The target is a DUF3558 domain-containing protein from an unclassified Streptomyces.

Target sequence: MACRKYSFVIGLASAVLLLSACSGESEQAAAVLPDRVCWGSTGAFSGKDLGPVTGSGQKVRDDSPAAFDLPQDNKKTSCTLYVDGDIRFHAGAWRLGPGQDFFWDTQEKQHPDKLDMGNKGLVWDDGAVVALTCKRGDATFEVELSLDNGSLPGVPEDPRPYFTGLMKQYYAFATKQLTCGS

Starting minibinder sequence: MEKILNYSEENREELVEEFKKDPPKMVEETYEAMLLLTKELKATGDPAKKREVKKKLNGLFRLVYVFQGVADNEHMAALQEMRKKILKVLGEN

Structure prediction before any mutation:
């Protein structure tokens, strides 16, 4: 075994060390992401900003359609990011039917903070959700945007501002792609 | 249960129709599949077996999201909690 990074030691011209059980996982580089990620090259998210939730790894796969849209006959779309075959991040969007309200009552257990975004929004330690009304010409429909991640050590110790920032990117992208408000 | 444990696009439409016919039953079977796969993942030290179980959990995550697309509000909470639990298990193991 010759060694490790980190600590020391032995090498002989140095005290350095040496390091036990070469823990390549802790030294592995963050997975490389494109500048814009999810739903084609325009991308809902900055790839750099997703580093904490995607974490370290070698192969990233972006499983999302090439464009973001919620037509009447396809009421959901999603982006799932895999790193080395494991799901690390999921962004979902739903065109809601009458009376649907998908996520709000169940978030009570997470003690969420409110987001001043869309009609209503919540953020908690590993995700966020926003509901919005989209007016597109004469059409009006309701949309719910959600973010989920796995419990990875790269997420900041204070994760709610981080997920709030991701939801801001997502909300701006979705309203633009759906041409809401105009 | 067996199709739920081995979800693929090929059996998606059949599983959606089963869900529409009996949502409580399908929610329960999906939950049991999650518990089974979680137990298998935590019990194995074999990297090849671990990857196999993780692939099934990835599939189950996608299936739960598919069921959320046709669920009414009554079952939505359980499905969302399952997605969160699956992601947590995958991130911790």
């Amino acid at each position: 075994m010759a060694c490790r990074k980190y600590s020391f030691v032995i090498g002989l011209a140095s005290a350095v060390l040496l390091l036990s059980a070469c823990s390549g996982e802790s030294e592995q580089a963050a997975a490389v992401l494109p500048d814009r990620v999810c739903w084609g090259s325009t991308g809902a998210f900055s790839g750099k900003d997703l580093g904490p939730v995607t974490g370290s790894g070698q192969k990233v796969r972006d499983d999302s359609p090439a464009a973001f849209d919620l037509p009447q006959d396809n009421k959901k779309t999603s982006c799932t990011l895999y790193v080395d075959g494991d799901i690390r991040f999921h962004a979902g969007a739903w065109r809601l039917g009458p009376g649907q309200d998908f996520f709000w009552d169940t978030q009570e257990k997470q003690h969420p903070d409110k987001l001043d975004m869309g009609n209503k929004g919540l953020v908690w330690d590993d995700g966020a959700v926003v509901a919005l009304t989209c007016k597109r010409g004469d059409a009006t429909f309701e949309v719910e945007l959600s973010l989920d991640n796995g419990s990875l050590p790269g997420v900041p110790e204070d994760p709610r501002p981080y997920f709030t920032g991701l939801m801001k990117q997502y909300y701006a992208f979705a309203t633009k792609q759906l041409t809401c408000g105009s | 249960m067996e199709k739920i444990l081995n979800y693929s696009e090929e059996n998606r439409e059949e599983l959606v129709e089963e869900f529409k016919k009996d949502p409580p039953k399908m929610v329960e079977e999906t939950y049991e599949a999650m518990l089974l796969l979680t137990k298998e993942l935590k019990a194995t030290g074999d990297p090849a077996k671990k990857r196999e179980v993780k692939k099934k959990l990835n599939g189950l995550f996608r299936l739960v999201y598919v069921f959320q697309g046709v669920a009414d509000n009554e079952h939505m909470a359980a499905l969302q909690e399952m997605r969160k639990k699956i992601l947590k298990v995958l991130g911790e193991n």

All structures and outcomes described here were predicted by computer, and none has been tested experimentally.

The first variant, R62E/N73D, came out ahead of the starting design in the prediction. In binder helix 3, R62 had hydrogen-bonded to target Y82, whereas E62 formed a salt bridge with target K76 and hydrogen bonds to S78 and H90. Binder E9 also paired with K76. In helix 4, D73 gave up the asparagine's hydrogen bonds to the target backbone and sat near the like-charged D105. The glutamate therefore seemed the likelier source of the gain, though neither substitution was tested alone. Both were carried forward.

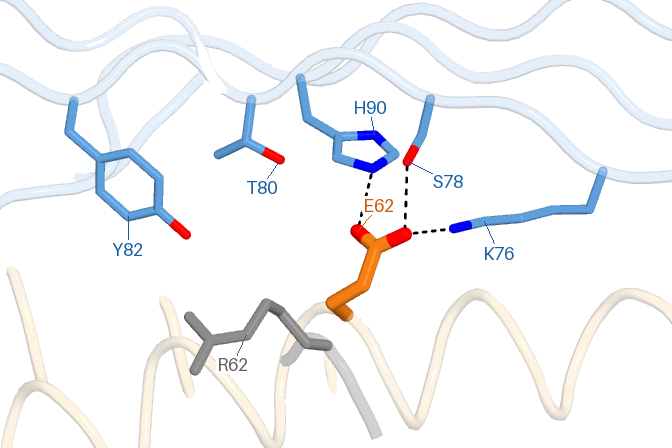
R62E beside target K76, S78, Y82 and H90, with the old side chain gray, the new one orange and target residues blue. Dashes in these pictures mark polar contacts in a single prediction; only those that persist from model to model count as bonds in the text.

Adding F61Y/M76V put the design further ahead in the prediction. In helix 3, Y61 lay against target I87 and H90 just as the phenylalanine had. The smaller V76 in helix 4 kept contact with target T106 but no longer reached F102, and binder V70 settled against target W94. These contacts did not clearly explain the gain. With all four substitutions, this became the best design so far.

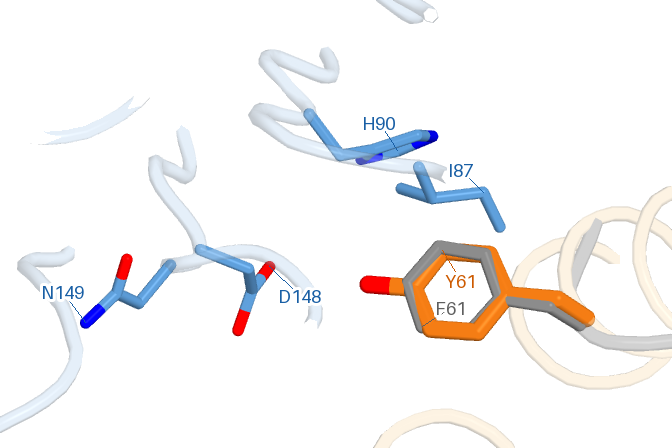
F61Y with target I87, H90, D148 and N149.

Y61N/A77Y came out far behind that design in the prediction, and the binder could not be placed reliably on the target. Asparagine removed the ring that had covered target I87 and H90, while tyrosine added bulk where A77 had only grazed target T106. Lost packing, crowding or both could have been responsible.

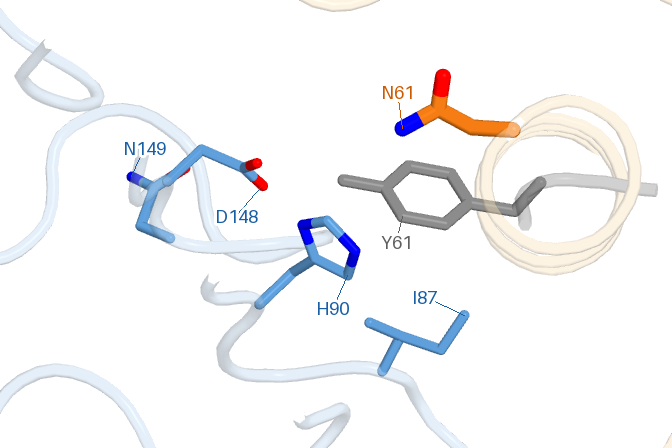
Y61N near target I87 and H90.

The prediction left E13Y/N58M far behind the best design so far, with no dependable binding arrangement. E13, in helix 1, had made no lasting contact with the target. N58, in helix 3, had rested against target Y82 and I87 and hydrogen-bonded to the backbone of G85. Methionine cannot donate that bond, making it the more obvious suspect.

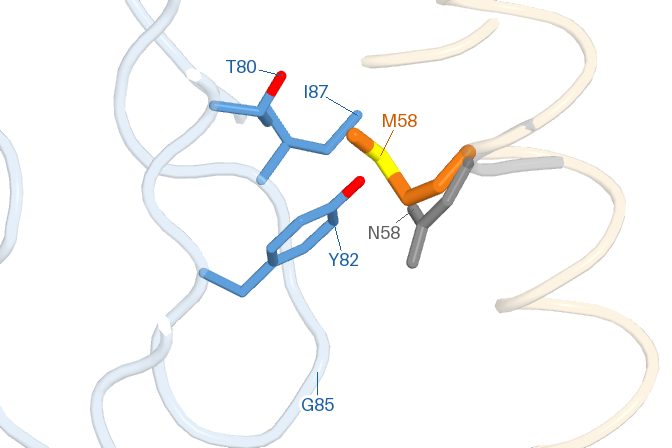
N58M overlaid on the earlier design's pose, with target Y82, G85 and I87.

With A77S/R83N, both in helix 4, the design fell far behind in the prediction. S77 only brushed target T106 and K109, but the short, neutral N83 lost the arginine's salt bridge to target D148. Binder Y65 and V70 also lost their contacts with target A93 and W94, respectively, suggesting that the disturbance spread to helix 3.

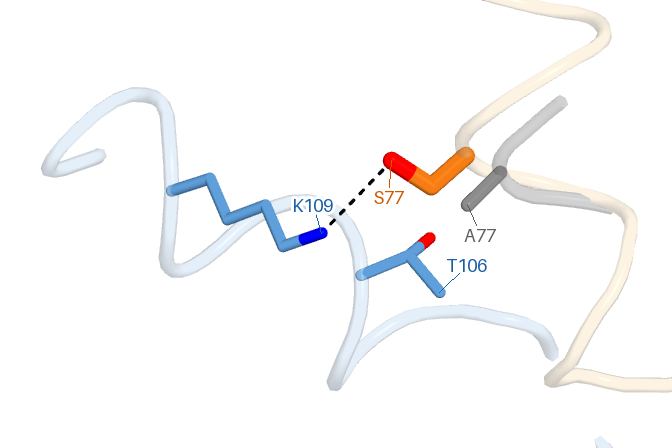
A77S next to target T106 and K109.

Y61F/R83M also came out far behind in the prediction, its position on the target uncertain. Phenylalanine at 61 had packed against target I87 and H90 in earlier designs, so its return seemed unlikely to explain so large a setback. Methionine at 83 kept much of the arginine's length but offered no charge to target D148.

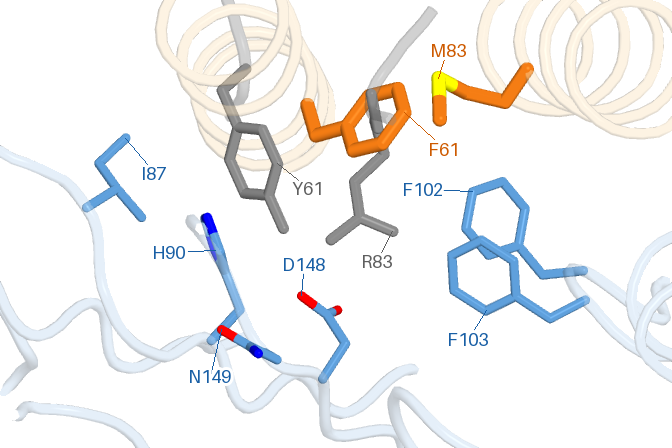
Y61F and R83M among target I87, H90, F103 and D148.

For Q68R/V76I, the predicted outcome was far behind the best design so far, and no trustworthy complex emerged. Binder Q68 had leaned on target F103, and V76 on target T106. Both replacements were larger, and arginine added a charge, so they may have fitted poorly on this patch. Their effects could not be separated.

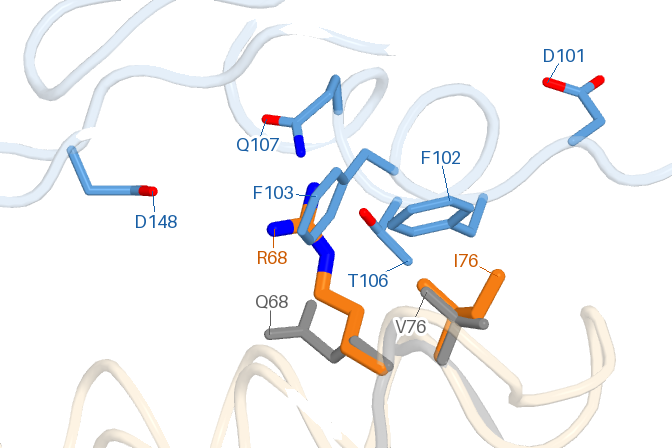
Q68R and V76I superimposed on the earlier design's pose, near target F102, F103 and T106.

N58K/E62D landed far behind in the prediction, without a well-defined placement. Lysine replaced the compact amide that had bonded to the backbone of target G85. Aspartate preserved the charge at binder position 62 but was one methylene shorter, perhaps too short to reach target K76, S78 and H90 together.

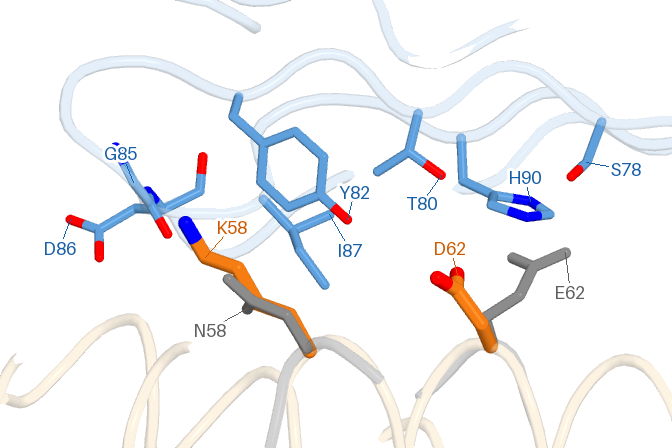
N58K and E62D laid over the earlier design's pose, with target S78, Y82, G85 and H90.

The variant E13D/Y65R came out far behind in the prediction and could not be positioned with confidence. Binder position 13 lay outside the interface. Y65, in helix 3, had nestled against target K76, H90, G92 and W94 and hydrogen-bonded to the backbone of A93. Arginine probably filled this site less well than a ring, and would have brought positive charge close to K76.

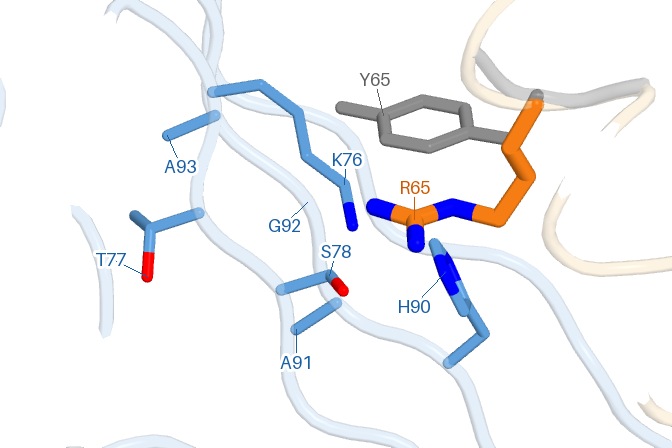
Y65R placed on the earlier design's pose, with target K76, H90, G92 and A93.

R12K/Q80M trailed far behind in the prediction. In helix 1, R12 had hydrogen-bonded to target N74 and lain against K76, and lysine kept neither contact despite having the same charge. In helix 4, M80 packed against target T106, where glutamine had made only light contact. That apparently did not offset the losses, which included the salt bridge from binder E9 to target K76.

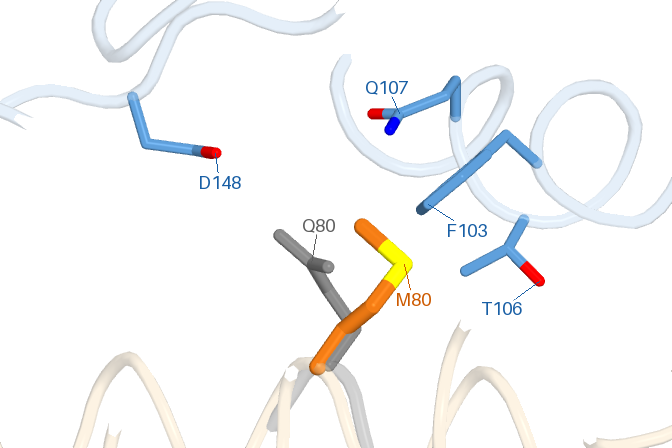
Q80M with target F103, T106, Q107 and D148.

The prediction placed V70K/K84Q far behind the best design so far. Binder V70 had rested on target W94, whereas K70 merely skimmed target Q100. Q84 gave up only a faint contact with target Q110, and binder E9 again lost its salt bridge. Removing the hydrophobic contact with the tryptophan was a plausible cause.

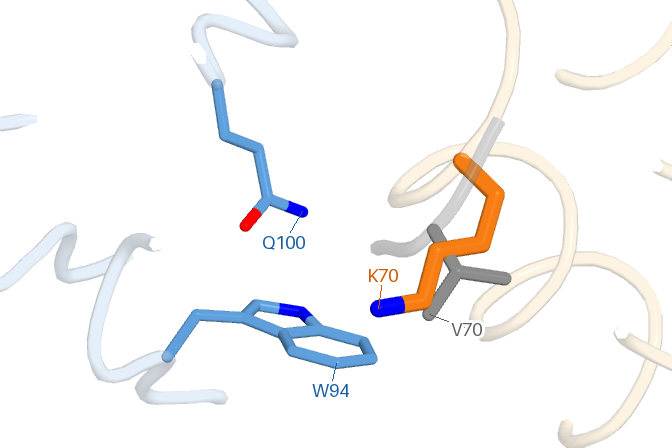
V70K beside target W94 and Q100.

Y65V/A77G came out far behind in the prediction, with no reliable fit to the target. Valine lacked both the tyrosine's broad surface for target H90, G92 and W94 and its hydroxyl for hydrogen bonding. Glycine at binder position 77 removed little contact, but its flexibility may have destabilized helix 4.

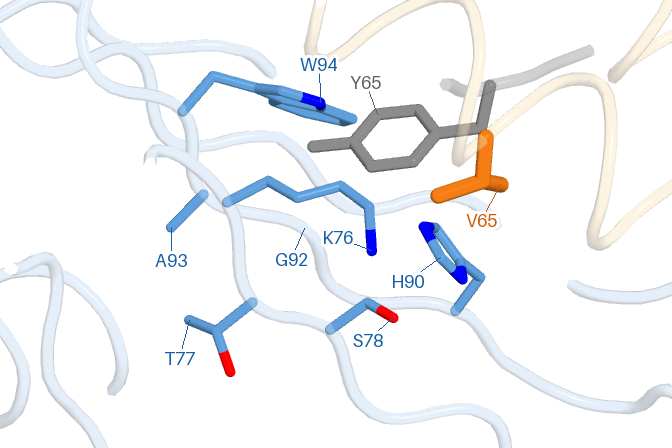
Y65V among target K76, H90, G92, A93 and W94.

Introducing Y65E/D73K set the design far behind in the prediction. E65 still touched target H90 and W94 and formed its own salt bridge with K76, but binder E9 and E62 both lost theirs, and E62 now lay near the like-charged target D63. K73 removed the apparent repulsion with target D105 while scarcely contacting it. The new salt bridge seemed to have displaced a better network.

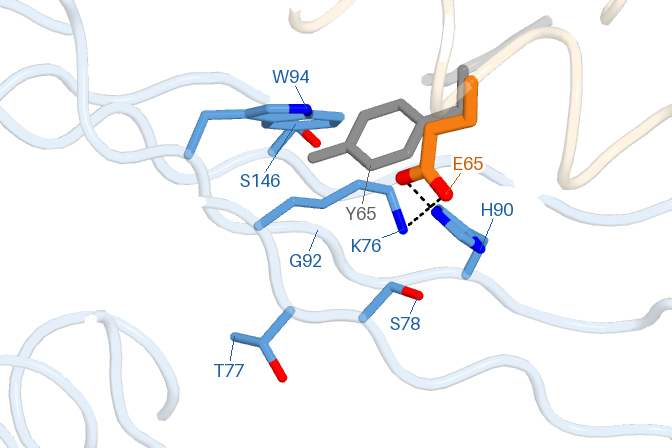
Y65E with target K76, S78, H90 and W94.

E62R/D73N, which restored two starting residues, came out far behind in the prediction. R62 paired with target D63 but sat near the positive target R61, and the glutamate's bonds to K76, S78 and H90 disappeared. Binder E9 and R12 lost their polar contacts too. N73 regained a hydrogen bond to the backbone of target G99, so the comparison again pointed toward E62 as the valuable member of the pair.

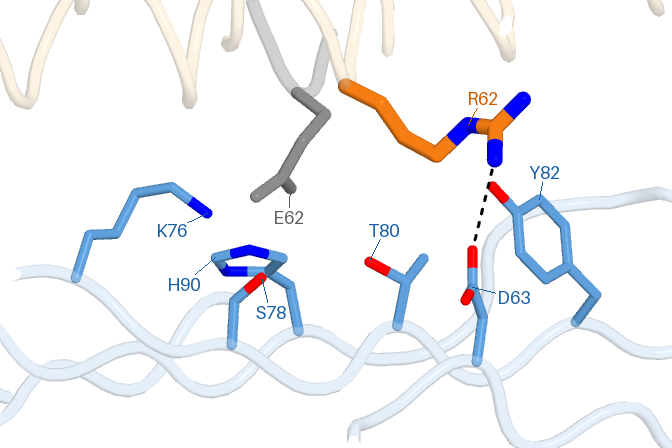
E62R near target D63, K76, S78 and H90.

In the prediction, E62D/Y65L ended far behind the best design so far, and its docking was unresolved. Leucine kept binder position 65 hydrophobic but had no flat ring and no hydroxyl to offer target A93. Aspartate again shortened the acid at 62. Both original residues had contacted target K76 and H90, so the substitutions may have weakened the same patch.

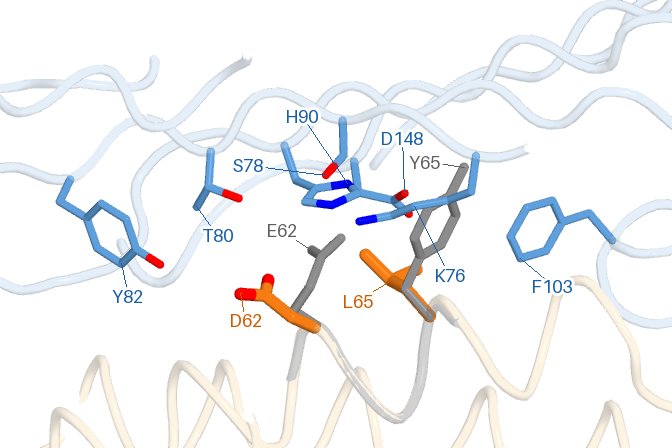
Y65L and E62D overlaid on the earlier design's pose, with target K76, S78 and H90.

E9S/N58Q fell far behind in the prediction. Serine in helix 1 could not keep the salt bridge to target K76. Q58 retained the contacts with target Y82 and G85 and added a hydrogen bond to target R61, but no longer rested on I87. Binder K54 also lost its salt bridge to target D86. Preserving the amide was apparently not enough to outweigh these losses.

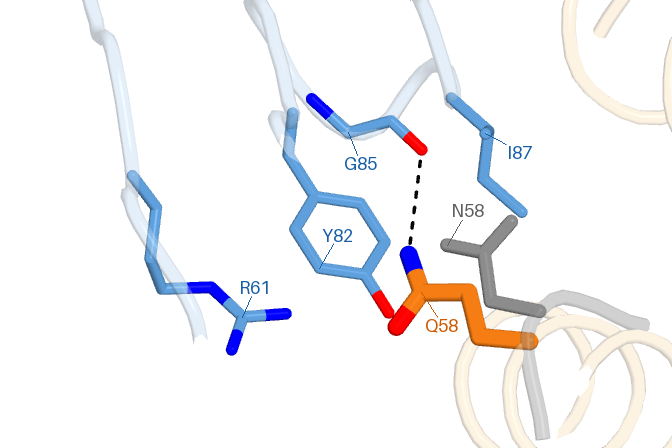
N58Q beside target R61, Y82, G85 and I87.

The pair Q68D/L87Q came out far behind in the prediction and gave no convincing binding geometry. Aspartate put a charge where binder Q68 had met the ring of target F103. In helix 4, glutamine replaced a leucine that had covered target I87, G150 and S151. Either change could have made a packing contact too polar.

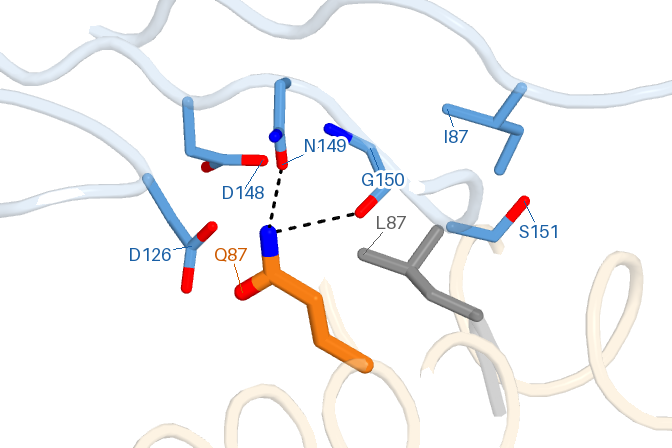
L87Q with target I87, N149, G150 and S151.

R12E/L90V came out behind in the prediction, though by a more moderate margin. E12 lost the hydrogen bond to target N74 and hardly reached K76, while binder E9 and E62 both lost their salt bridges to that lysine. In helix 4, the shorter V90 no longer packed against target I87. New hydrogen bonds, including binder E62 to target T80 and binder R83 to target H90, may have softened the loss.

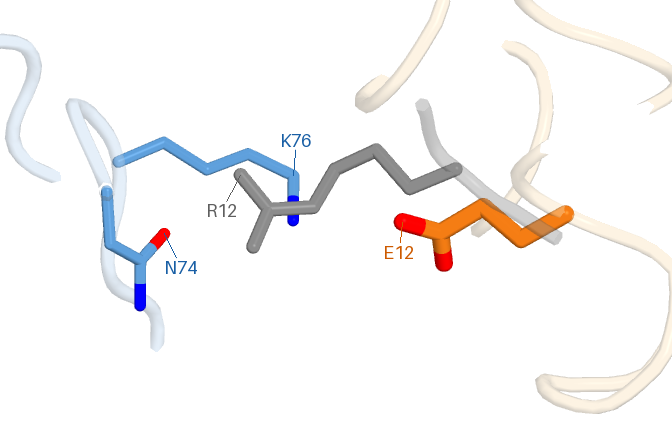
R12E next to target N74 and K76.

The best design overall was thus the second variant, carrying F61Y/R62E/N73D/M76V. It came out far ahead of the starting design in the prediction, with a confidently modelled interface.

Final sequence: MEKILNYSEENREELVEEFKKDPPKMVEETYEAMLLLTKELKATGDPAKKREVKKKLNGLYELVYVFQGVADDEHVAALQEMRKKILKVLGEN

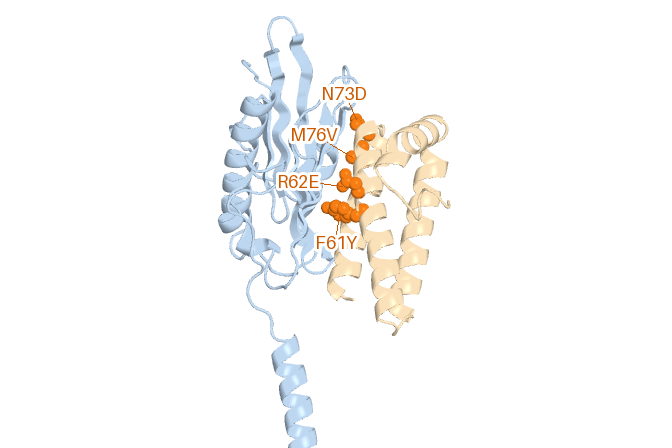
The final complex, with the target pale blue, the binder pale orange and the side chains that differ from the start shown as orange spheres.

Against this target, the predictions favored a binder whose helix 3 laid aromatic rings on the target's strands: Y61 on I87 and H90, and Y65 among K76, H90, G92 and W94. They favored glutamates at binder positions 9 and 62 to pair with target K76, arginine at 12 for target N74, and asparagine at 58 for the backbone of target G85. Positive side chains, K54 and R83, matched target D86 and D148. Hydrophobic binder residues completed the surface, with V70 on target W94, V76 on T106, and L87 and L90 on I87, while the neutral Q68 met target F103. Binder D73 was retained without evidence that it helped by itself.

The predictions disfavored variants that removed either ring, shortened or reversed the acid at 62, neutralized 83, replaced N58, or put charged or more polar groups at 68, 70 and 87. Because substitutions came in pairs, each of these preferences remains an inference. Taken together, they favored keeping both the reach and the chemistry of the contacting side chains, especially those around target K76 and H90.